Shaping a minibinder against an archaeal HEAT repeat protein

The surface this binder covers is a run of helices on a HEAT repeat domain-containing protein from Euryarchaeota, where exposed aromatic rings lie among charged side chains. The binder has 66 residues and lays two helices and a leading loop across it. Nothing here is measured: the complexes are predicted, and each effect on binding is judged from how the modelled interface rates.

Target: MLETENLDVEGIISQVEKDGMEDLINLGRDKDFRIRWNCARIISYILERDPEKIKELKNLLMEMLSDHHRLVRNWASISVLKVARKRPELLGEIAEPYLERFIGGDDYEKFDSLKLLEYIKRNNPKVFEKFKDRIVELSKDDNPVVRYQAKRVLEE

Starting binder: NKPYAELYADAEDAKLWIIMHKRRIKQNEKEAKTADPDRAKQLRAEVEMYKKELAKAQMALAEFEQ

In silico complex, binder last:
């Protein structure tokens, strides 16, 4: 089902809509990282279509953001960012742990953190202010794209 | 109708994602050249996934510029 590169995304989403999220959530905790990785990708498609589903996926996404495998972490991050862009109010308690995990990470995790901060700035100013000093530090980062994004976030 | 532009906050958002997806593709392709066969296969599969996200961001940018 989630074992190959030839995912039937529409079929899997239809099955989840019919049967609920429990089987998908269990697959997101599989011992095989490729299954967890494909699960995170399916979640990104689900949340792109229906951001409200993050309420059922919150605990799994928090686990995946700390996954040992970069592919799982990356797609969990993409999933959270897709919700944050459209419906930042739905993130609830995810934003702060996300930022604590990623804002000190590699260049991609730094960029993703800055995108999250951009997307939630108006909706969750308390979390934004908590990390503002870290944004200032990132405006001096070695990576020019990280610097540019940090400066963009500060220009308000 | 602009279905790809809906995925991004504005044109600049899409431009920044384009840059980062391209960087990740390039990094993975470079790393795959010296990785063992299993790791190289994983990195190339990741490249294909980022190419799909890149294409969406590029389509979004084109829609913003219409």
């Amino acid at each position: 089902m989630l074992e190959t590169e030839n995912l039937d995304v529409e079929g899997i989403i239809s099955q989840v809509e019919k049967d609920g999220m429990e089987d998908l959530i269990n697959l997101g905790r599989d011992k095989d990282f490729r299954i967890r990785w494909n699960c995170a990708r399916i979640i990104s498609y689900i949340l792109e279509r229906d951001p409200e589903k993050i309420k059922e996926l919150k605990n799994l996404l928090m686990e995946m953001l700390s996954d040992h495998h970069r592919l799982v972490r990356n797609w969990a991050s993409i999933s959270v960012l897709k919700v944050a862009r459209k419906r930042p109010e739905l993130l609830g308690e995810i934003a702060e742990p996300y930022l604590e995990r990623f804002i000190g990470g590699d260049d991609y995790e730094k960029f993703d953190s800055l995108k999250l901060l951009e997307y939630i700035k108006r909706n969750n100013p308390k979390v934004f202010e908590k990390f503002k000093d870290r944004i200032v530090e990132l405006s001096k980062d070695d990576n020019p794209v990280v610097r540019y994004q940090a400066k963009r976030v500060l220009e308000e | 109708n602009k279905p790809y532009a809906e995925l991004y906050a504005d044109a600049e958002d899409a431009k920044l994602w384009i840059i980062m997806h391209k960087r990740r593709i390039k990094q993975n392709e470079k790393e795959a050249k010296t990785a063992d066969p299993d790791r190289a296969k994983q990195l190339r599969a990741e490249v294909e996934m980022y190419k799909k996200e890149l294409a969406k961001a590029q389509m979004a940018l084109a829609e913003f510029e219409q």

At the outset, the binder's first helix lies against the target's Tyr108, Phe111, Val145 and Tyr148, with Lys115 and Arg152 nearby. Its second helix crosses the target's Leu71 and Trp75, and the loop passes the target's Arg85. Each step makes one or more swaps in the best design so far and is compared with that design.

Step 1. The first swap is glutamate 53 to valine, in the binder's second helix, where the glutamate rests against the target's Trp75. The variant ranks far lower and is dropped. No reliable pose emerges, so there are no new contacts to read. Valine is shorter, uncharged and less comfortable in a helix, and any of these could matter.

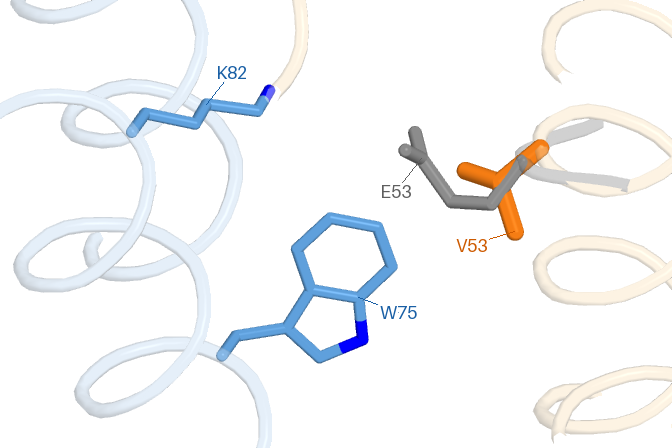
Glutamate 53 to valine, overlaid on the earlier pose near Trp75 and Lys82, with the old side chain gray, the new one orange and target residues blue. Only one of the repeated predictions is pictured each time, with dashes for its possible hydrogen bonds; the text follows the consensus of the predictions, so the two can differ.

Step 2. Two swaps come together in the second helix, alanine 45 to methionine and glutamate 46 to aspartate. The alanine only grazes the target's Trp37, while the glutamate forms a salt bridge with its Arg70 and leans on its Leu71. The pair ranks higher, and both are carried forward. Binder Met45 now packs against Trp37, and Asp46 gives up the salt bridge to hydrogen bond with the target's Trp37 and Trp75. A tryptophan ring offers an NH donor as well as a flat face, so a short carboxylate and a flexible nonpolar neighbour plausibly suit this patch, though the credit cannot be divided.

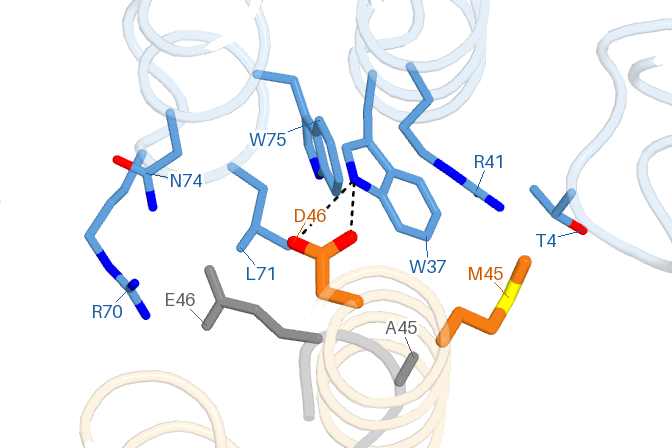
Glutamate 46 to aspartate and alanine 45 to methionine, with target residues including Trp37, Arg70, Leu71 and Trp75.

Step 3. Leucine 7 to alanine, in the loop, is paired with glutamate 12 to glutamine, in the first helix. The leucine's backbone hydrogen bonds to the target's Arg85; the glutamate hydrogen bonds to the target's Tyr148 and lies against that ring and Arg152. This combination is predicted to be harmful and is set aside. The backbone bond survives, and binder Gln12 keeps the packing but loses the bond to Tyr148. A neutral amide is a weaker acceptor than a carboxylate, which may explain the drop, but the leucine swap could also contribute.

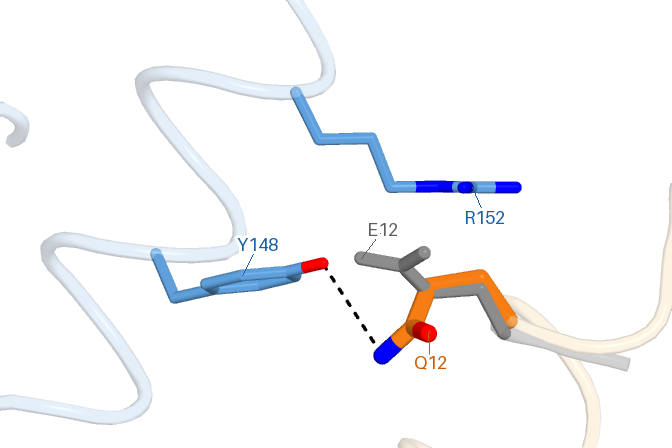
Glutamate 12 to glutamine beside the target's Tyr148 and Arg152.

Step 4. Leucine 7 to alanine appears again, now with alanine 9 to proline. Both are in the loop, where the leucine has its backbone bond to the target's Arg85 and the alanine brushes the target's Arg85, Glu118 and Arg152. The result ranks lower, and neither swap is kept. The backbone bond remains and binder Pro9 packs on the target's Arg85 and Tyr119, so the contacts do not account for the loss. Proline may constrain the loop, or the leucine, missing here as in step 3, may have been useful.

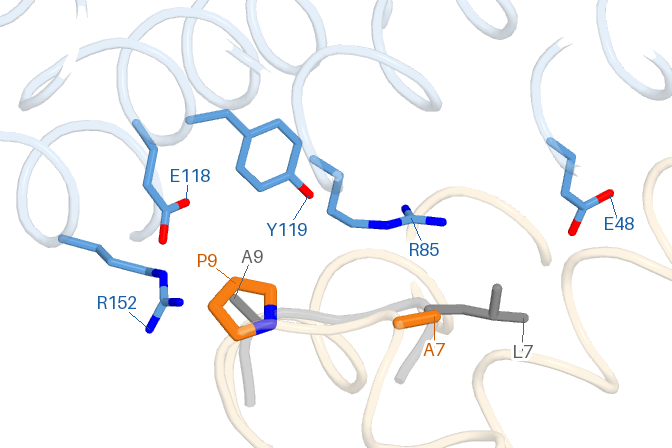
Alanine 9 to proline and leucine 7 to alanine, with the target's Glu48, Arg85, Glu118, Tyr119 and Arg152.

Step 5. Methionine 49 to valine alters a second-helix residue that stretches across the target's Arg41, Tyr45 and Trp75. The design ranks lower, so methionine stays. Binder Val49 reaches only Trp75, which suggests that a short, branched side chain covers too little of this surface.

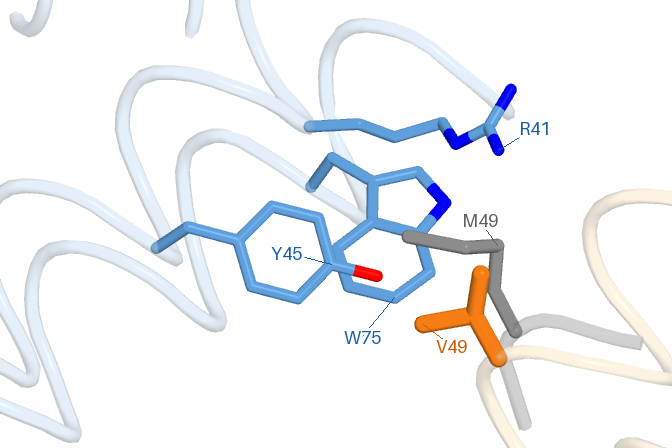
Methionine 49 to valine among the target's Arg41, Tyr45 and Trp75.

Step 6. Next is glutamate 53 to leucine. In the best design so far, this glutamate forms a salt bridge with the target's Lys82, although it also sits near the like charge of the target's Glu48. The swap is predicted to be very harmful and is discarded. As with valine, the binder finds no dependable placement. Leucine sits well in helices, so the likelier common cause is the loss of a polar, acidic side chain near Lys82.

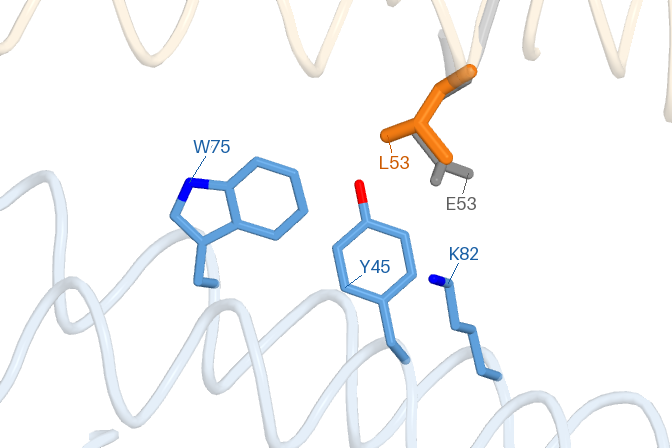
Glutamate 53 to leucine, overlaid on the earlier pose near the target's Tyr45, Trp75 and Lys82.

Step 7. This step combines tyrosine 8 to alanine, alanine 9 to threonine and tryptophan 17 to lysine. The two loop residues make only glancing contact, both near the target's Arg85. The tryptophan, in the first helix, packs against the target's Leu81, Phe111 and Lys115 and hydrogen bonds to its Tyr119. The variant ranks much lower and goes no further. The binder shifts, and its Asp10 loses a salt bridge to the target's Arg152. Binder Ala8 has no lasting contact, Thr9 bonds to the target's Arg85 and Tyr119, and Lys17 touches Phe111 and pairs with the target's Asp112. Losing the broad indole ring is a plausible cause, though it is not tested alone.

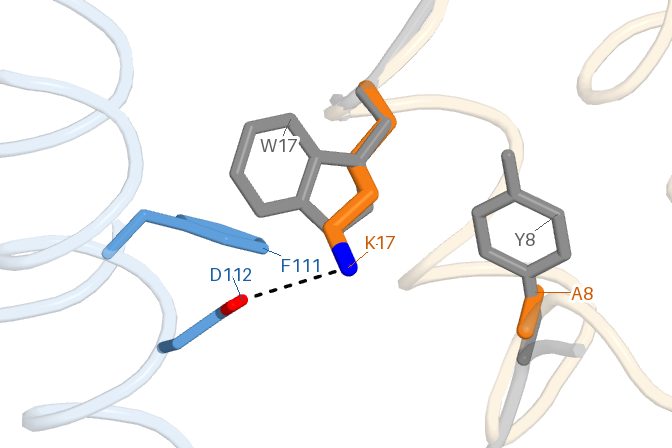
Tryptophan 17 to lysine and tyrosine 8 to alanine, with the old binder laid onto the new pose and the target's Phe111 and Asp112 drawn.

Step 8. Glutamate 12 to tyrosine replaces the first-helix acid that hydrogen bonds to the target's Tyr148 and lies along its Arg152. The ranking falls sharply, and the glutamate stays. The prediction settles on no trustworthy pose; a bulky ring may simply not fit between those target side chains.

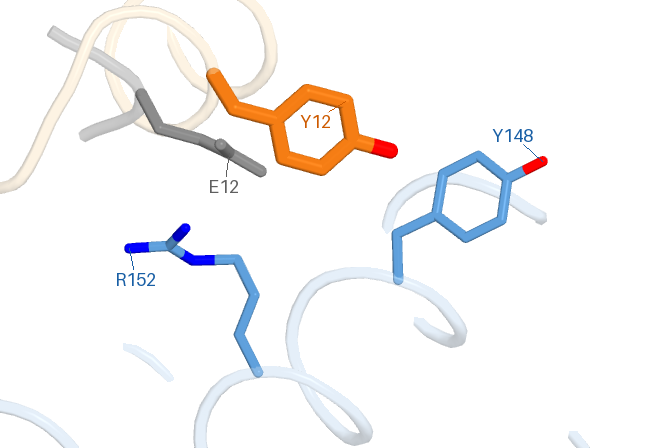
Glutamate 12 to tyrosine, with the target's Tyr148 and Arg152.

Step 9. Neighbouring acids change together, glutamate 12 to valine and aspartate 13 to lysine. The glutamate engages the target's Tyr148 and Arg152, while the aspartate forms a salt bridge with the target's Lys115, bonds to its Tyr119 and lies near its Glu118. Together they rank far lower and are dropped. The placement is again too uncertain to give contacts. Removing both acids and adding a positive charge probably suits a patch bearing Lys115 and Arg152 poorly, even with Glu118 close by.

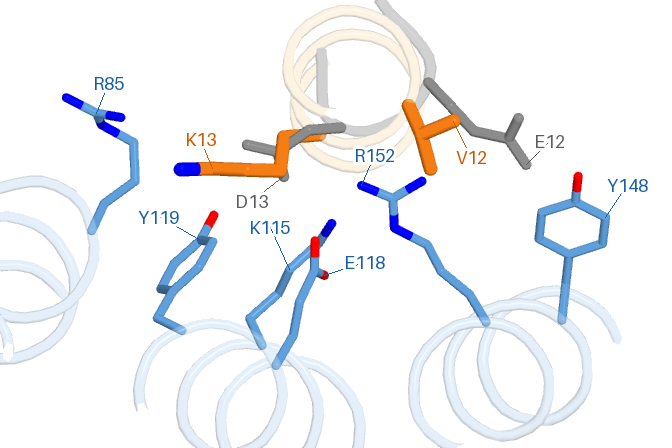
Aspartate 13 to lysine and glutamate 12 to valine, overlaid on the earlier pose near target residues including Lys115, Glu118, Tyr148 and Arg152.

Step 10. Glutamate 12 to methionine puts a nonpolar chain of similar length where the acid meets the target's Tyr148 and Arg152. It is predicted to be strongly harmful and is not retained. Binder Met12 still lies on Arg152 but loses Tyr148 altogether. Since this swap comes alone, it suggests that the position needs polar character and that length is not enough.

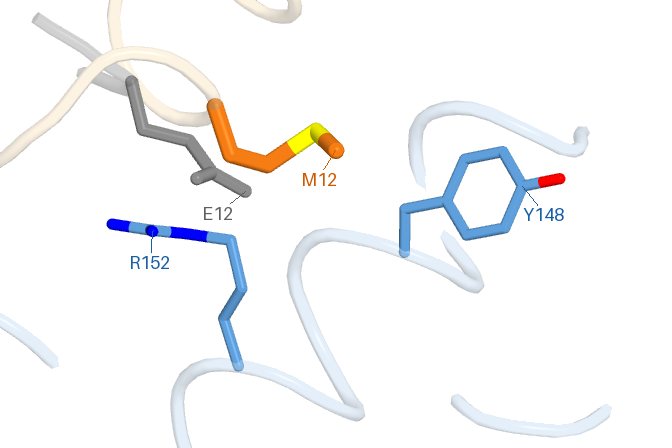
Glutamate 12 to methionine next to the target's Tyr148 and Arg152.

Step 11. Methionine 49 to tyrosine returns to the residue spanning the target's Arg41, Tyr45 and Trp75. This design ranks higher and becomes the best so far. Binder Tyr49 leaves Arg41 and Tyr45, keeps Trp75 and picks up the target's Ile78. In the first helix, binder Leu16 gains the target's Val145 and Gln149, while Asp13 loses the target's Tyr119. Valine also gave up Arg41 and Tyr45 but gained nothing in return, so the advantage seems to be a large side chain that covers Trp75 and Ile78 together.

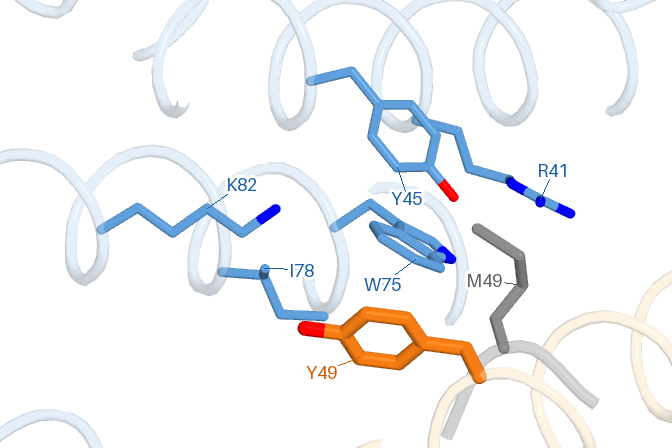
Methionine 49 to tyrosine, with the target's Arg41, Tyr45, Trp75, Ile78 and Lys82.

Step 12. The swap here is glutamate 12 to serine, with the glutamate now bonding to and packing on the target's Tyr148. It is predicted to be harmless, ranking about level, and is not adopted. Binder Ser12 still rests on Tyr148 but hydrogen bonds to the target's Arg152 instead. Evidently neither the negative charge nor the bond to Tyr148 is essential in this design, perhaps because a small polar group can find another partner.

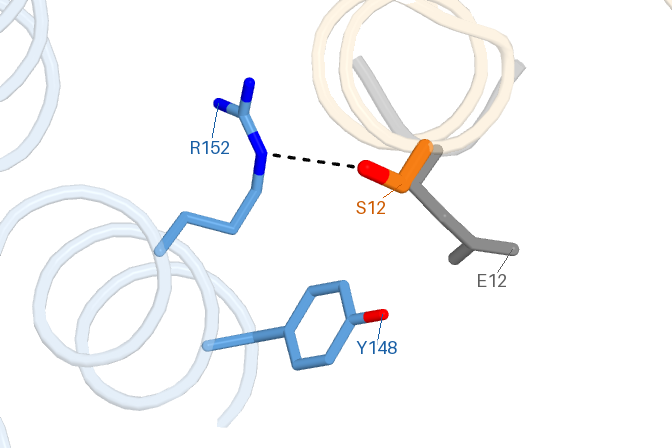
Glutamate 12 to serine by the target's Tyr148 and Arg152.

Step 13. Methionine 45 to histidine changes a second-helix residue that, in the current model, only skims the target's Arg41. The variant ranks far lower, and methionine is kept. Binder His45 makes no persistent contact, and the pose shifts: binder Trp17 and His21 meet the target's Tyr108, while Asp10 loses its salt bridge to the target's Arg152. The slight contact at position 45 does not explain so large an effect.

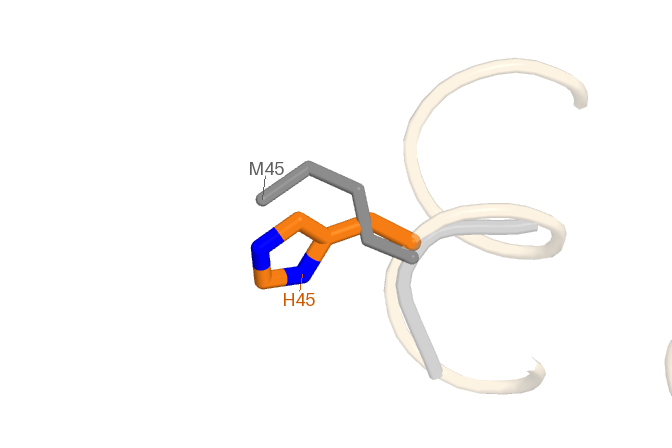
Methionine 45 to histidine, with the old binder laid onto the new pose.

Step 14. Leucine 16 to lysine comes with isoleucine 19 to valine, both in the first helix. The leucine nestles among the target's Phe111, Val145, Tyr148 and Gln149, and the isoleucine touches Val145. Predicted to be very harmful, the pair is discarded. Binder Lys16 keeps most of those neighbours and Val19 still meets Val145, but the pose moves and binder Glu12 comes away from Tyr148. The cost of putting a charge in a largely nonpolar pocket is the likelier reason, although the smaller valine may add to it.

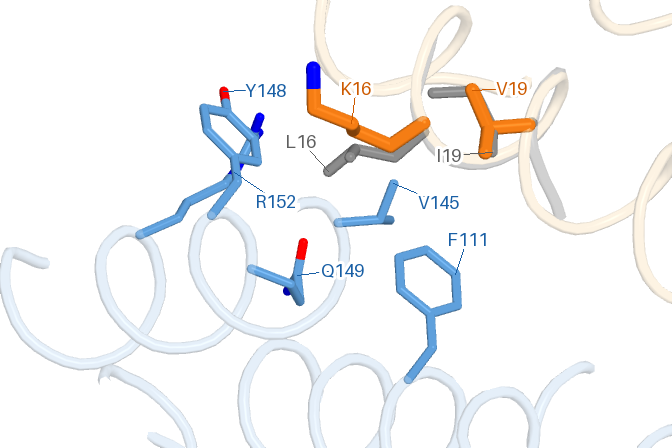
Leucine 16 to lysine and isoleucine 19 to valine, with the target's Phe111, Val145, Tyr148, Gln149 and Arg152.

Step 15. The swaps are aspartate 13 to glutamine, arginine 24 to glutamine and tyrosine 50 to valine, spread over both helices. The aspartate pairs with the target's Lys115, the arginine lies on the target's Tyr108 near its like-charged Arg70, and the tyrosine lightly touches the target's Asn74 and Ile78. This set ranks much lower and is left behind. The binder adopts a different pose, in which its Gln13 has no stable partner, Gln24 remains on Tyr108 and Val50 scarcely meets the target. Losing the Lys115 salt bridge may matter, as in step 9, but no swap can be singled out.

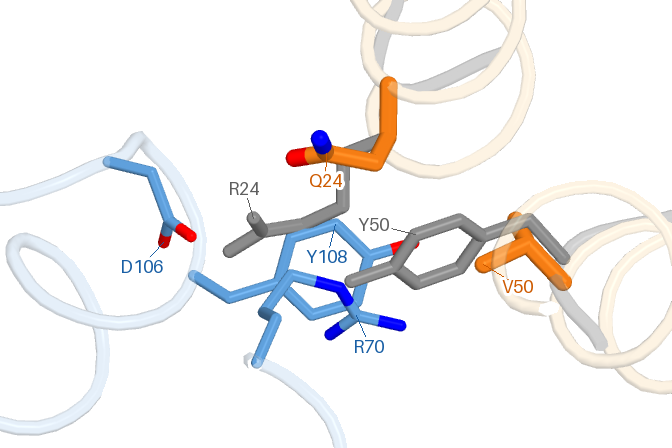
Arginine 24 to glutamine and tyrosine 50 to valine, with the old binder laid onto the new pose near the target's Arg70, Asp106 and Tyr108.

Step 16. Alanine 9 to serine, in the loop, joins glutamate 12 to aspartate and glutamine 27 to aspartate, in the first helix. The alanine is at the fringe of the target's Glu118 and Arg152, the glutamate bonds to its Tyr148, and the glutamine lies against its Arg70 and Tyr108. The combination is predicted to be helpful, and all three are carried forward. Binder Ser9 hydrogen bonds to Glu118, Asp12 preserves the Tyr148 contacts with a shorter chain, and Asp27 hydrogen bonds to Tyr108. Short polar side chains may make such bonds with little loss of freedom, but the gain belongs to the set.

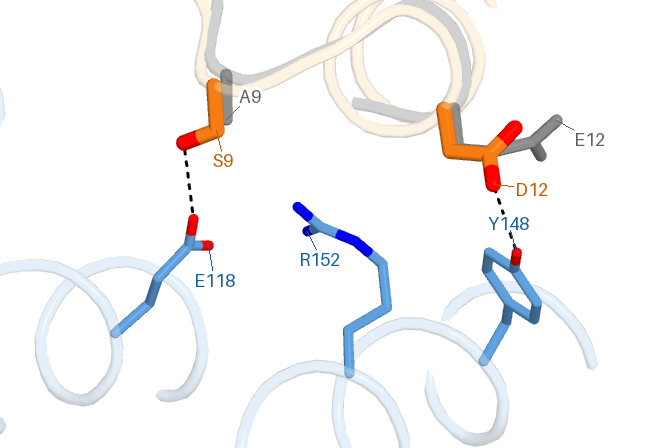
Glutamate 12 to aspartate and alanine 9 to serine, with the target's Glu118, Tyr148 and Arg152.

Step 17. Arginine 23 to lysine, in the first helix, accompanies aspartate 38 to arginine and aspartate 46 to arginine, in the second. The arginine packs on the target's Tyr108 and shares a backbone hydrogen bond with it, binder Asp38 pairs with the target's Arg34, and Asp46 bonds to the target's Trp37 and Trp75. The design ranks far lower, and none of the swaps is kept. Binder Lys23 holds on to Tyr108, but Arg38 loses steady contact, and Arg46 packs on the target's Leu71, Asn74 and Trp75 without the tryptophan hydrogen bonds. The charge reversals are the likely trouble, since this part of the target is already rich in arginine.

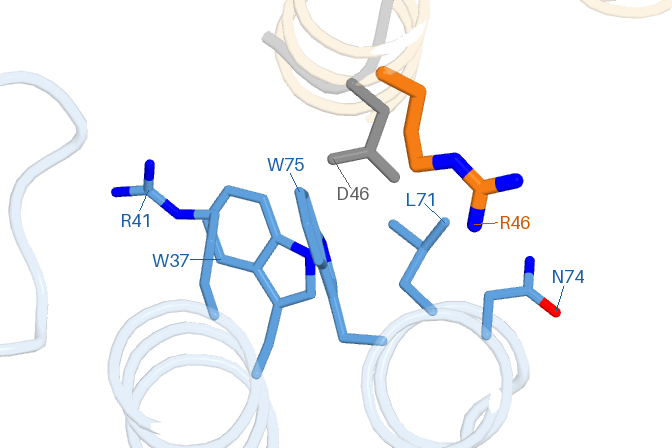
Aspartate 46 to arginine among the target's Trp37, Arg41, Leu71, Asn74 and Trp75.

The best design overall is the one from step 16. It carries Ser9, Asp12, Asp27, Met45, Asp46 and Tyr49, ranks far higher than the start, and has a confidently predicted interface.

Final binder: NKPYAELYSDADDAKLWIIMHKRRIKDNEKEAKTADPDRAKQLRMDVEYYKKELAKAQMALAEFEQ

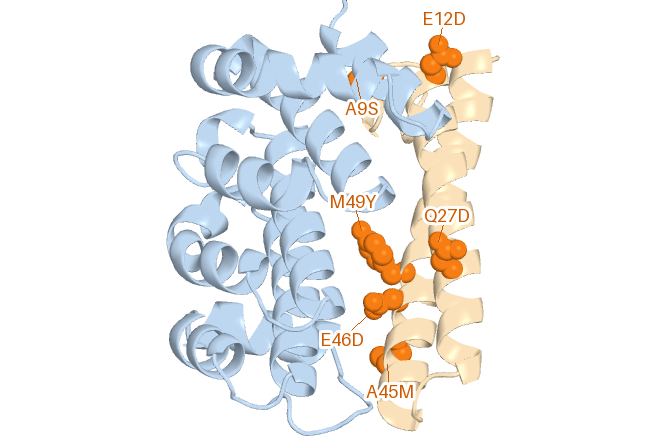
The whole final complex, with the target pale blue, the binder pale orange and the side chains that differ from the start as orange spheres.

For this target, the predictions favor nonpolar contact on the aromatic patches, bordered by acids and small polar groups. In the binder's first helix, Leu16, Trp17, Ile19 and Met20 together cover the target's Tyr108, Phe111, Val145 and Tyr148. Position 12 does best with an acid or a small polar residue facing Tyr148. Binder Asp10 and Asp13 meet the target's Arg152 and Lys115, while Ser9 and Asp27 bond to its Glu118 and Tyr108. In the second helix, the models favor methionine at 45 and aspartate at 46 by the target's tryptophans, a large side chain such as tyrosine at 49 over Trp75 and Ile78, and an acid at 38 opposite Arg34. Binder Glu53 is worth keeping too, even though it has no steady contact in the final model.

On the firmer evidence of single swaps, the predictions argue against tyrosine or methionine at binder position 12, histidine at 45, valine at 49, and valine or leucine at 53. From combined swaps, and so less certainly, they argue against lysine at 16 or 17 and against replacing the acids at 13, 38 and 46 with positive charges.